Antibody Fv mutations against a deazaflavin-dependent oxidoreductase

A tryptophan stands out on the target's strands, with lysine, arginine and glutamate side chains nearby. The target is a nitroreductase family deazaflavin-dependent oxidoreductase from Nitrososphaerota. All structures and binding outcomes here are computed, and none is measured.

Target: MKFKAVLETKGRDTGKMHRVWLLAVKYEGKLYFSRRNTNSDWLKNAQKNPDVRIEFGGQSFAGRASLVSDDSLCKKISQLKYDDEKRANEPRVVLEVDYN

Starting Fv: VH: QVQLQQSDAELVKPGASVKISCKASGYTNTYNEYHWAKQKPEQGLEWIGYIDADYGTIKYNEKFKGKATLTADKSSSTAYMQLNSLTSEDSAVYFCKRGLLGHWGQGTTLTVSS VL: DIQMTQSPASLSVSVGETVTITCRASENIRDYLAWYQQKQGKSPQLLVYAADSLADGVPSRFSGSGSGTQYSLKINSLQSEDFGSYYCQHLGDYPYTFGGGTRLEIK

In silico complex, binder last:
């Protein structure tokens, strides 16, 4: 299930909170964000400080972020995120947020 | 289930200060970011600012700098807004909201009369 | 500050009709827009966020659309519980200003 969400991360250099609006995937009770490259500030921020915030559907949660190392899970998330077969099969860095 | 409970309506004289509270309950995890808005019937809604008590961030609408002071107590899940040097222009309903997209409190009516 | 021009200011309509409310931003807000419903004497309730994403529990007769500086809220098959006031708010840059509101009344 995919939808737009707010991801809020602590700036790795500034310590200030940064908000981005991203397409998210909810899968097995967790939220997932993905990117083709590692150059995004939110991805770098979440790796440095994994205590993050998410907002979607009118609800707000504190969460714990981690990179997904399981290649089959990364592929599954990409397939849930993209309807186009080419984009669904492209390699991506996937961030998992556990907000339970 | 989840709830933001604001303090009761206030009737005060010009020049006074007031402190409005907003207590969060029923949430399953901690989240200490609160936004505040002002509503006058003829003028609609105005965003005042927000406080993030977990990270110490506060941002004000410039219109409300010096008028409003935002604070929060993480241990009680309560946010506060103090309004100073009150005039009749401050008479309004004030709302808190948890997060950018979250729930709104029920509102606190402030009446400033001479 | 980004100005939000909301129209119309009021509408008088009947149950079953289709309603469209618009908001124009003074600059590109990149779909960072929310719509709220506020019933008499109540606090606002989120209907739509990110211009077109329905909040949880909101009936599918509500829909948001638009991009850039032009955004709309549409209500299909208006129900009696839909009467009240509606506001847009941009969330693009500080301050997060609201539109002036639309009062939707029964005809």
């Amino acid at each position: 299930m995919k939808f737009k969400a707010v991801l809020e991360t602590k700036g790795r250099d500034t310590g200030k909170m940064h908000r981005v609006w991203l397409l998210a995937v909810k899968y097995e009770g967790k939220l997932y964000f993905s990117r083709r490259n590692t150059n995004s500030d939110w991805l770098k921020n979440a790796q440095k400080n994994p205590d993050v915030r998410i907002e979607f559907g009118g609800q707000s949660f504190a969460g714990r972020a981690s990179l997904v190392s399981d290649d089959s899970l990364c592929k599954k998330i990409s397939q849930l995120k993209y309807d186009d077969e080419k984009r669904a099969n492209e390699p991506r860095v996937v961030l998992e947020v556990d907000y339970n | 289930q989840v709830q933001l409970q604001q303090s009761d309506a206030e009737l005060v004289k010009p020049g006074a200060s007031v402190k409005i509270s907003c207590k969060a309950s029923g949430y399953t995890n901690t989240y200490n970011e609160y936004h505040w808005a002002k509503q006058k019937p003829e003028q609609g809604l105005e965003w005042i600012g927000y406080i993030d008590a977990d990270y110490g961030t506060i941002k004000y609408n410039e219109k409300f700098k010096g008028k409003a002071t935002l604070t929060a107590d993480k241990s009680s899940s309560t946010a506060y807004m103090q309004l100073n040097s009150l005039t009749s222009e401050d008479s309004a309903v004030y709302f808190c909201k948890r997060g950018l997209l979250g729930h709104w409190g029920q509102g606190t009516t402030l009446t400033v009369s001479s | 500050d980004i100005q939000m021009t909301q129209s119309p200011a009021s509408l008088s309509v009947s149950v079953g009709e289709t309603v469209t409310i618009t908001c124009r931003a003074s600059e590109n807000i990149r779909d960072y827009l929310a719509w709220y419903q506020q019933k008499q004497g109540k606090s606002p309730q989120l209907l739509v966020y990110a211009a077109d994403s329905l909040a949880d529990g909101v009936p599918s007769r509500f829909s948001g659309s638009g991009s850039g500086t032009q955004y709309s809220l549409k209500i299909n098959s208006l129900q009696s519980e839909d009467f009240g006031s509606y506001y847009c708010q941009h969330l693009g840059d500080y301050p997060y200003t609201f539109g002036g509101g639309t009062r939707l009344e029964i005809k």

Binder residues are marked HC (heavy chain) or LC (light chain), numbered sequentially along each chain. At the start, the LC covers target K4, W21 and G57, while the HC meets target R19, R53, E55 and S60 through A62. Each candidate is compared with the current lead, initially this Fv.

Candidate 1. HC H35D with LC A50S, L91G and Y96F scores far below the start. No reliable pose emerges. LC A50 and L91 both lie against target W21, so a polar serine and a glycine may strip away its nonpolar cover, though no mutation is tested alone.

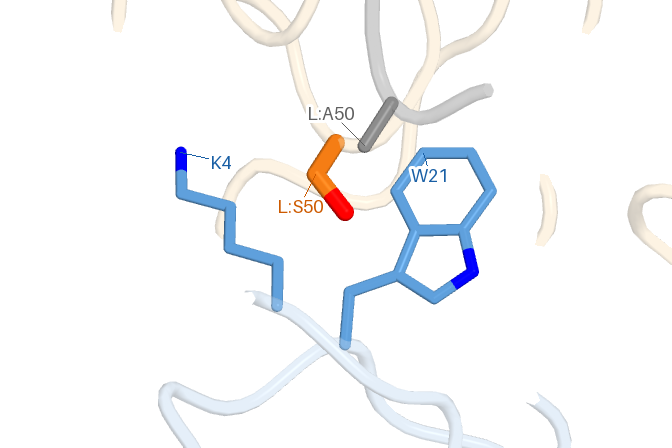
LC A50S beside target K4 and W21, with the old side chain gray, the new one orange and target residues blue. In every panel, a dashed line is a polar contact in that particular model; the description keeps to bonds found in a majority of the models.

Candidate 2. HC Y31V with LC Y49W is far inferior by the score and has no dependable pose. HC Y31 rests on target R53, S60 and F61 and hydrogen-bonds to E55. LC Y49, a framework residue, hydrogen-bonds to the backbone of target K4 and G57, an arrangement tryptophan may not reproduce.

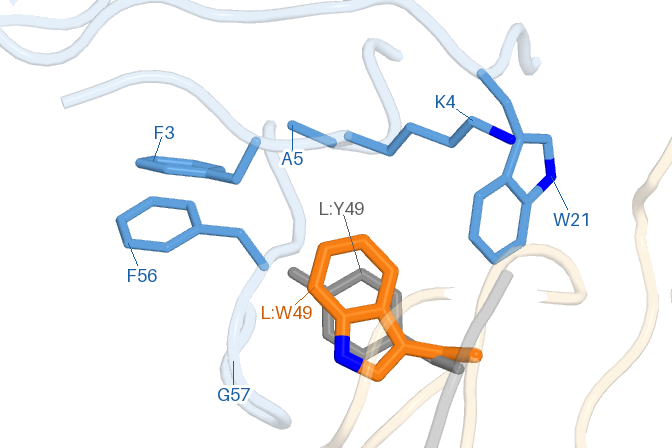
LC Y49W among target K4, W21, F56 and G57.

Candidate 3. HC Y31R, E33D and Y50D with LC Y96H score far below the lead. The placement is uncertain. Shortening HC E33 could strain its salt bridges to target R19 and R53, and HC R31 would bring positive charge next to that same R53.

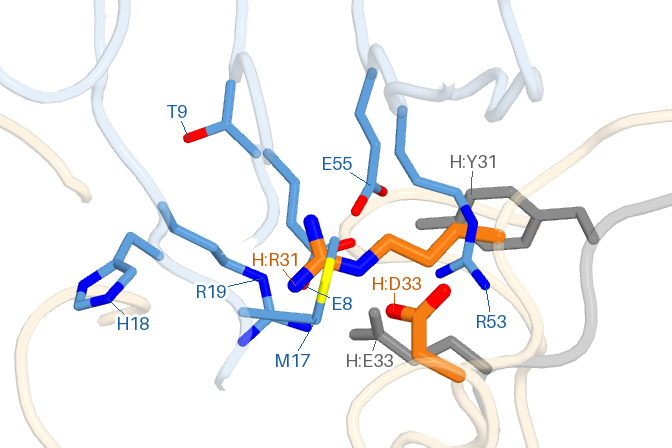
HC Y31R and E33D near target R19, R53 and E55, laid onto the earlier design's pose.

Candidate 4. LC Y94D is superior by the score and becomes the current lead. The tyrosine only grazes target R19, and the aspartate makes no steady contact. Negative charge near that arginine may help, but the contacts do not establish why.

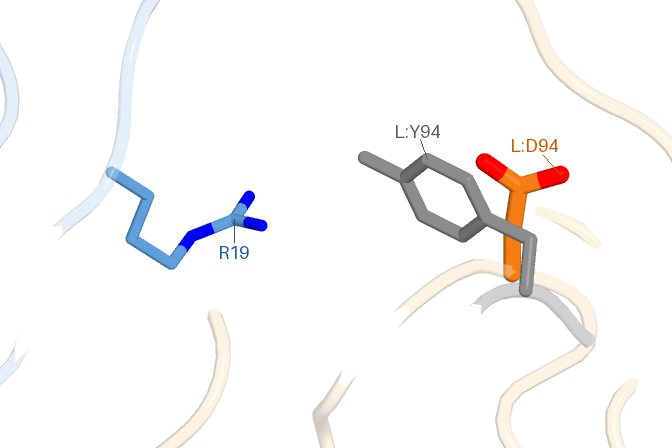
LC Y94D near target R19.

Candidate 5. HC L101K with G102Q scores far below the current lead, without a trustworthy pose. In CDR-H3, HC L101 leans on target W21 and E55, and its backbone hydrogen-bonds to E55. A charged replacement, and a side chain where glycine skims the target, may disturb this close approach.

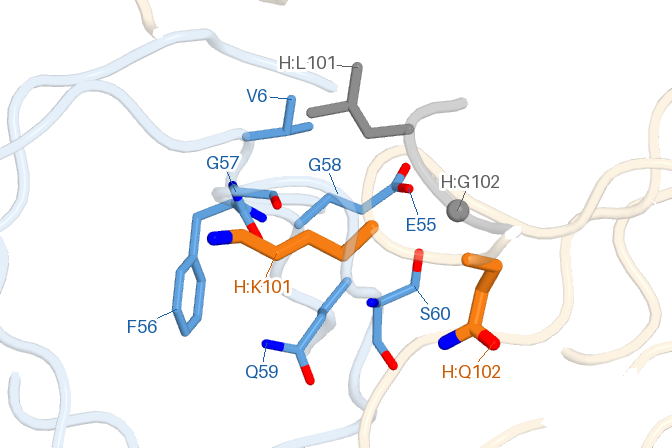
HC L101K and G102Q near target E55 through S60, laid onto the earlier design's pose.

Candidate 6. HC D54G and L100I with LC A55L and Y96S are far inferior by the score. No convincing pose results. The mutations remove the HC D54 salt bridge to target R53 and the LC Y96 hydrogen bond to R19, and add branching beside the HC L100 backbone bond to E55. Their effects cannot be separated.

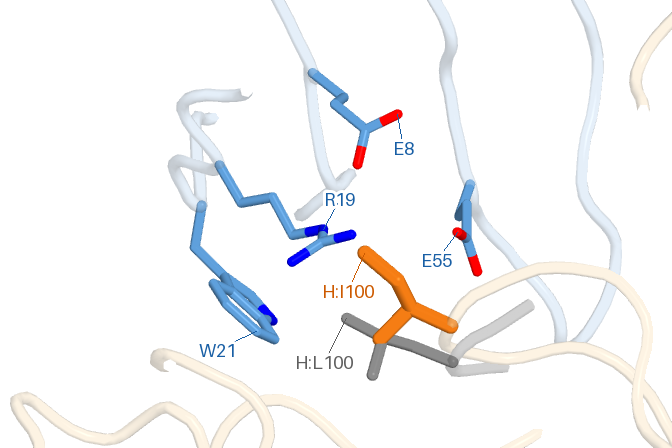
HC L100I among target E8, R19, W21 and E55.

Candidate 7. HC Y31W with LC A50S, S53T and L91I scores far below the current lead. Again the pose is unresolved. Tryptophan may crowd target R53 and F61, while LC positions 50 and 91 both alter the surface facing target W21.

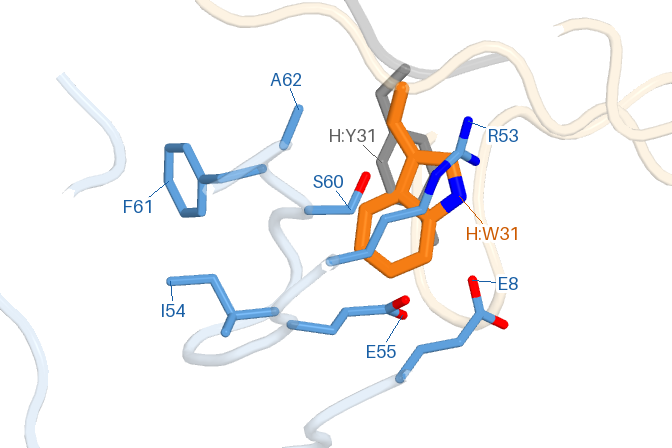
HC Y31W near target R53, E55, S60 and F61.

Candidate 8. HC N29R with LC D52Y scores about level with the current lead, which stays. HC R29 still touches target A62 but loses the asparagine's hydrogen bonds to the A62 and Y99 backbone. LC Y52 gives up a salt bridge to target K4. These polar contacts appear dispensable here.

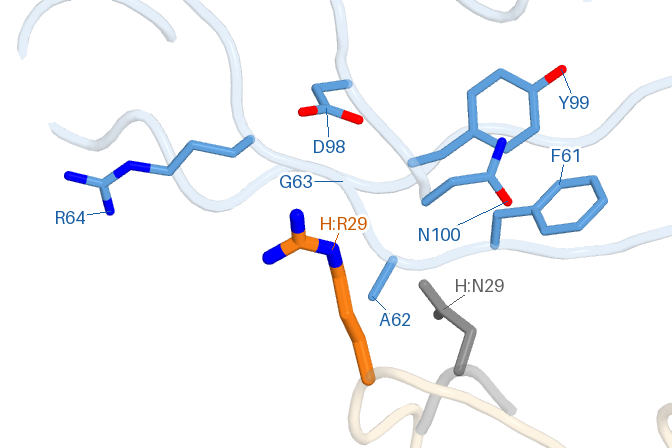
HC N29R near target F61, A62 and Y99.

Candidate 9. LC L91F with Y96F is superior by the score, and both are carried forward. In CDR-L3, LC F91 keeps the contact with target W21, while LC F96 loses the hydrogen bond to R19. LC Y49 now reaches target W21 too, and HC R98 gains a hydrogen bond to S60. Added aromatic packing around the tryptophan may contribute.

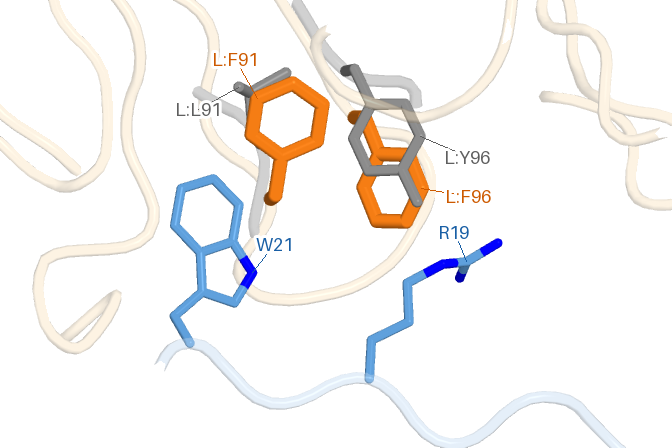
LC L91F and Y96F with target R19 and W21.

Candidate 10. HC Y50F and L101V with LC D31S and L33F score below the current lead. HC V101 retains the contact with target W21 and the backbone bond to E55, and the other sites touch little. Elsewhere, HC Y55 leaves target K10 and HC R98 loses its new bond, so the cost may be indirect.

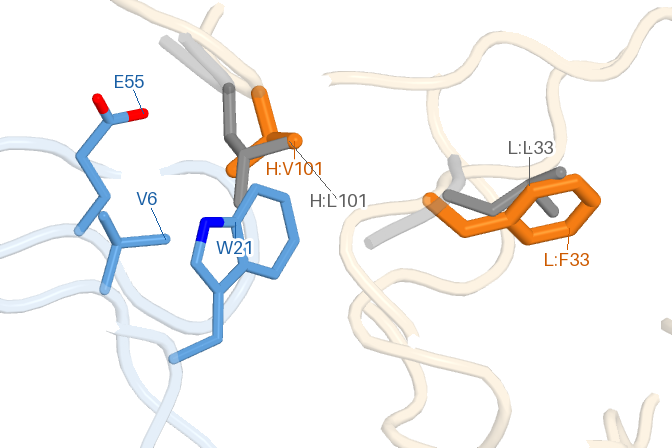
HC L101V and LC L33F near target V6, W21 and E55.

Candidate 11. HC Y31V, Y34F and T57I with LC D31E score above the current lead and replace it. HC V31 keeps the packing on target R53, S60, F61 and A62 without the hydrogen bond to E55. HC I57 adds contact with target K16 and M17, a plausible hydrophobic gain. HC F34 and LC E31 make no steady contact. Valine's presence here suggests LC Y49W drove candidate 2's drop, although the backgrounds differ.

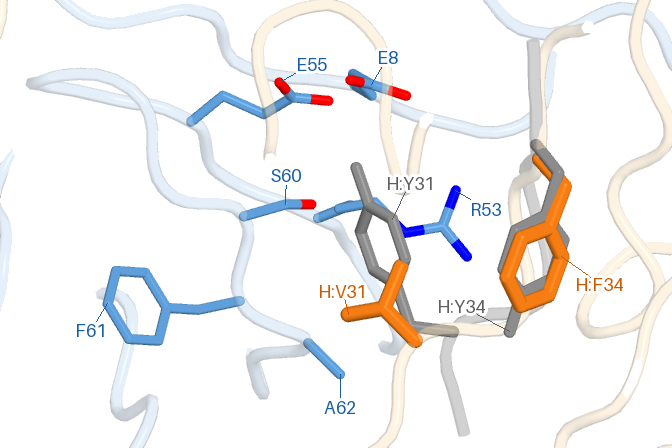
HC Y31V and Y34F near target R53, E55, S60 and F61.

Candidate 12. HC Y55L is inferior by the score. This CDR-H2 tyrosine spans target K10, M17, D51 and R53 and hydrogen-bonds to the D51 backbone. Leucine keeps only the M17 packing, alongside a backbone bond to K10. The ring's reach and its hydroxyl probably both matter.

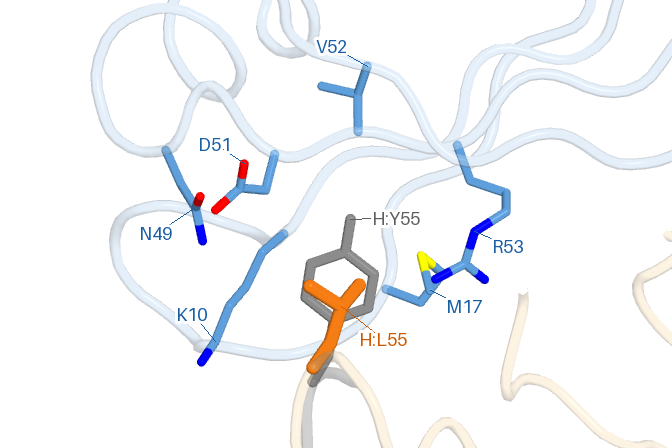
HC Y55L among target K10, M17, D51 and R53.

Candidate 13. HC N29Y with H35W scores below the current lead. HC Y29 touches target F61 but loses the bonds to A62 and Y99, and HC W35 only brushes R19. Since candidate 8 loses those bonds without penalty, added bulk or HC Y55 slipping off target K10 may be the better explanation.

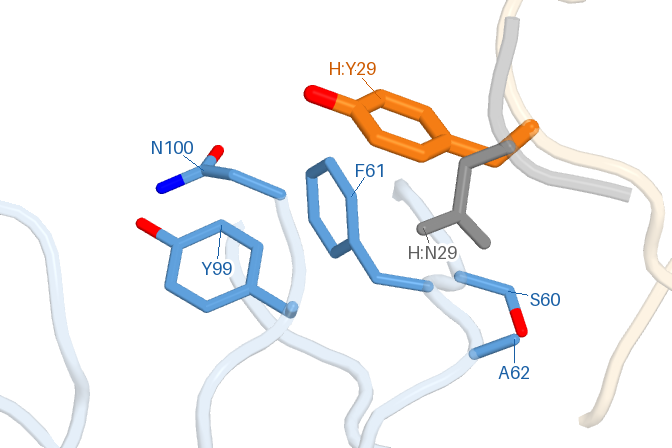
HC N29Y near target F61, A62 and Y99.

Candidate 14. LC Y32S is roughly equal by the score and is not adopted. Serine still touches target W21 but loses the hydrogen bond to its backbone, so the tyrosine seems nonessential.

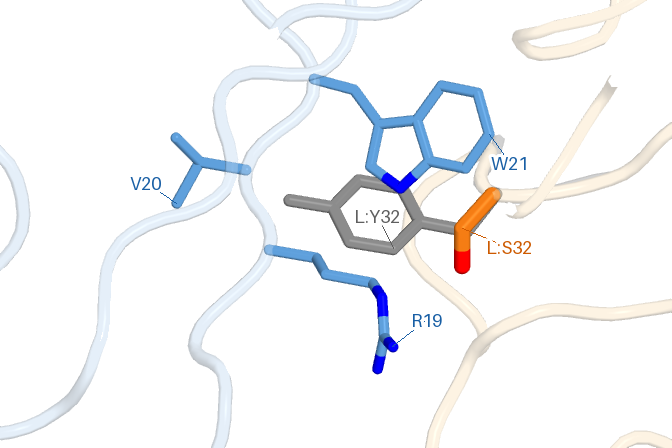
LC Y32S beside target R19, V20 and W21.

Candidate 15. LC G92K with P95G scores above the current lead and takes its place. Neither position contacts the target steadily, before or after. Across the interface, HC D52 gains target M17, and HC Y55 trades packing on D51 and R53 for T9 and a hydrogen bond to the E8 backbone. Altered CDR-L3 flexibility may let the Fv settle differently.

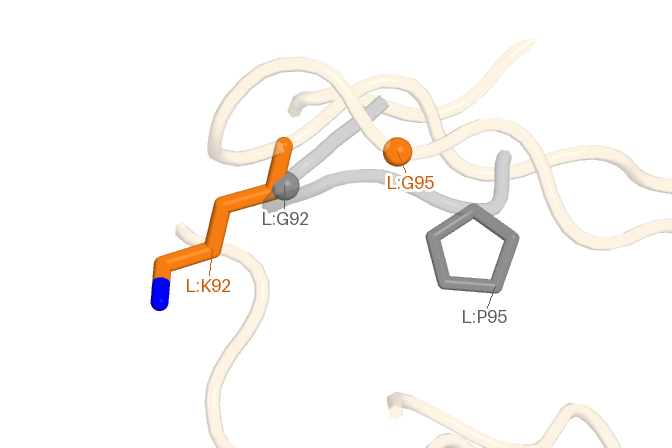
LC G92K and P95G, with no target residue close enough to draw.

Candidate 16. HC Y50W and L100K with LC Y49M and D52E are far inferior by the score. No credible pose is found. HC L100 sits against target V6, R19 and E55, where lysine would bring charge to a valine and an arginine. Methionine cannot supply the hydroxyl bonds of LC Y49. Either could contribute.

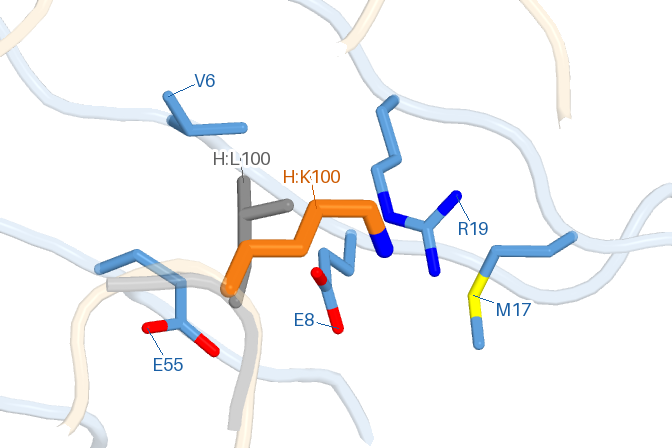
HC L100K near target V6, R19 and E55, laid onto the earlier design's pose.

Candidate 17. HC L101Y with LC Y32F scores far below the current lead. HC Y101 lies on target W21 and G58 and loses the backbone bond to E55. LC F32 loses its bond to the W21 backbone, and HC Y50 and D52 leave target M17. Because candidate 14 tolerates losing the LC bond, the bulkier HC residue is the likelier cause.

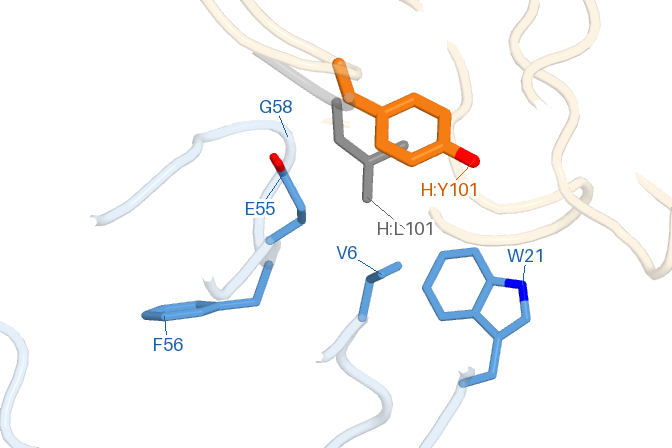
HC L101Y near target V6, W21, E55 and G58.

Candidate 15 is the best overall, far superior to the start by the score, with a confidently predicted interface. It carries HC Y31V, Y34F and T57I and LC D31E, L91F, G92K, Y94D, P95G and Y96F.

Final Fv: VH: QVQLQQSDAELVKPGASVKISCKASGYTNTVNEFHWAKQKPEQGLEWIGYIDADYGIIKYNEKFKGKATLTADKSSSTAYMQLNSLTSEDSAVYFCKRGLLGHWGQGTTLTVSS VL: DIQMTQSPASLSVSVGETVTITCRASENIREYLAWYQQKQGKSPQLLVYAADSLADGVPSRFSGSGSGTQYSLKINSLQSEDFGSYYCQHFKDDGFTFGGGTRLEIK

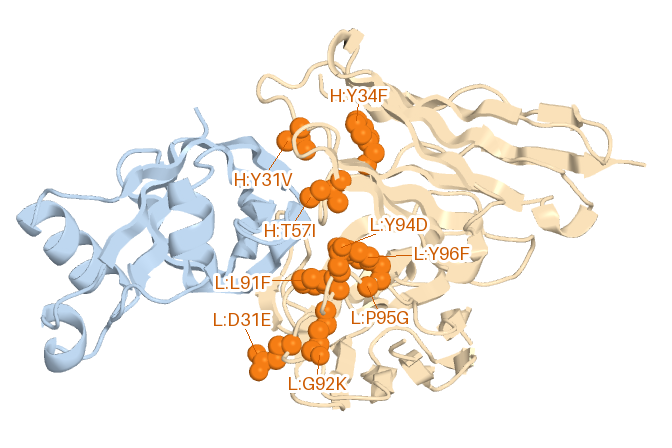
The final complex, with the target pale blue, the binder pale orange and side chains that differ from the start as orange spheres.

The predictions favor acidic partners for the target's basic residues. In the final model, HC E33, D52 and D54 pair with target R53, HC E33 and LC D94 with R19, and LC E31 and D52 with K4. They also favor tyrosine at HC 55, the clearest single-position preference, and probably at LC 49, both bonding to target backbone.

Nonpolar side chains suit the rest: HC V31 against target F61, HC I57 against M17, LC A50 against W21, and LC F91 and F96 against V6 and R19. Leucines at HC 100 and 101 hold their backbone against target E55. The polar contacts of HC N29 and LC Y32 appear less important.

The predictions argue against lysine at HC 100 or 101, a large ring at HC 101, tryptophan or arginine at HC 31, serine at LC 50 and replacing LC Y49, though each warning rests on mutations made in combination.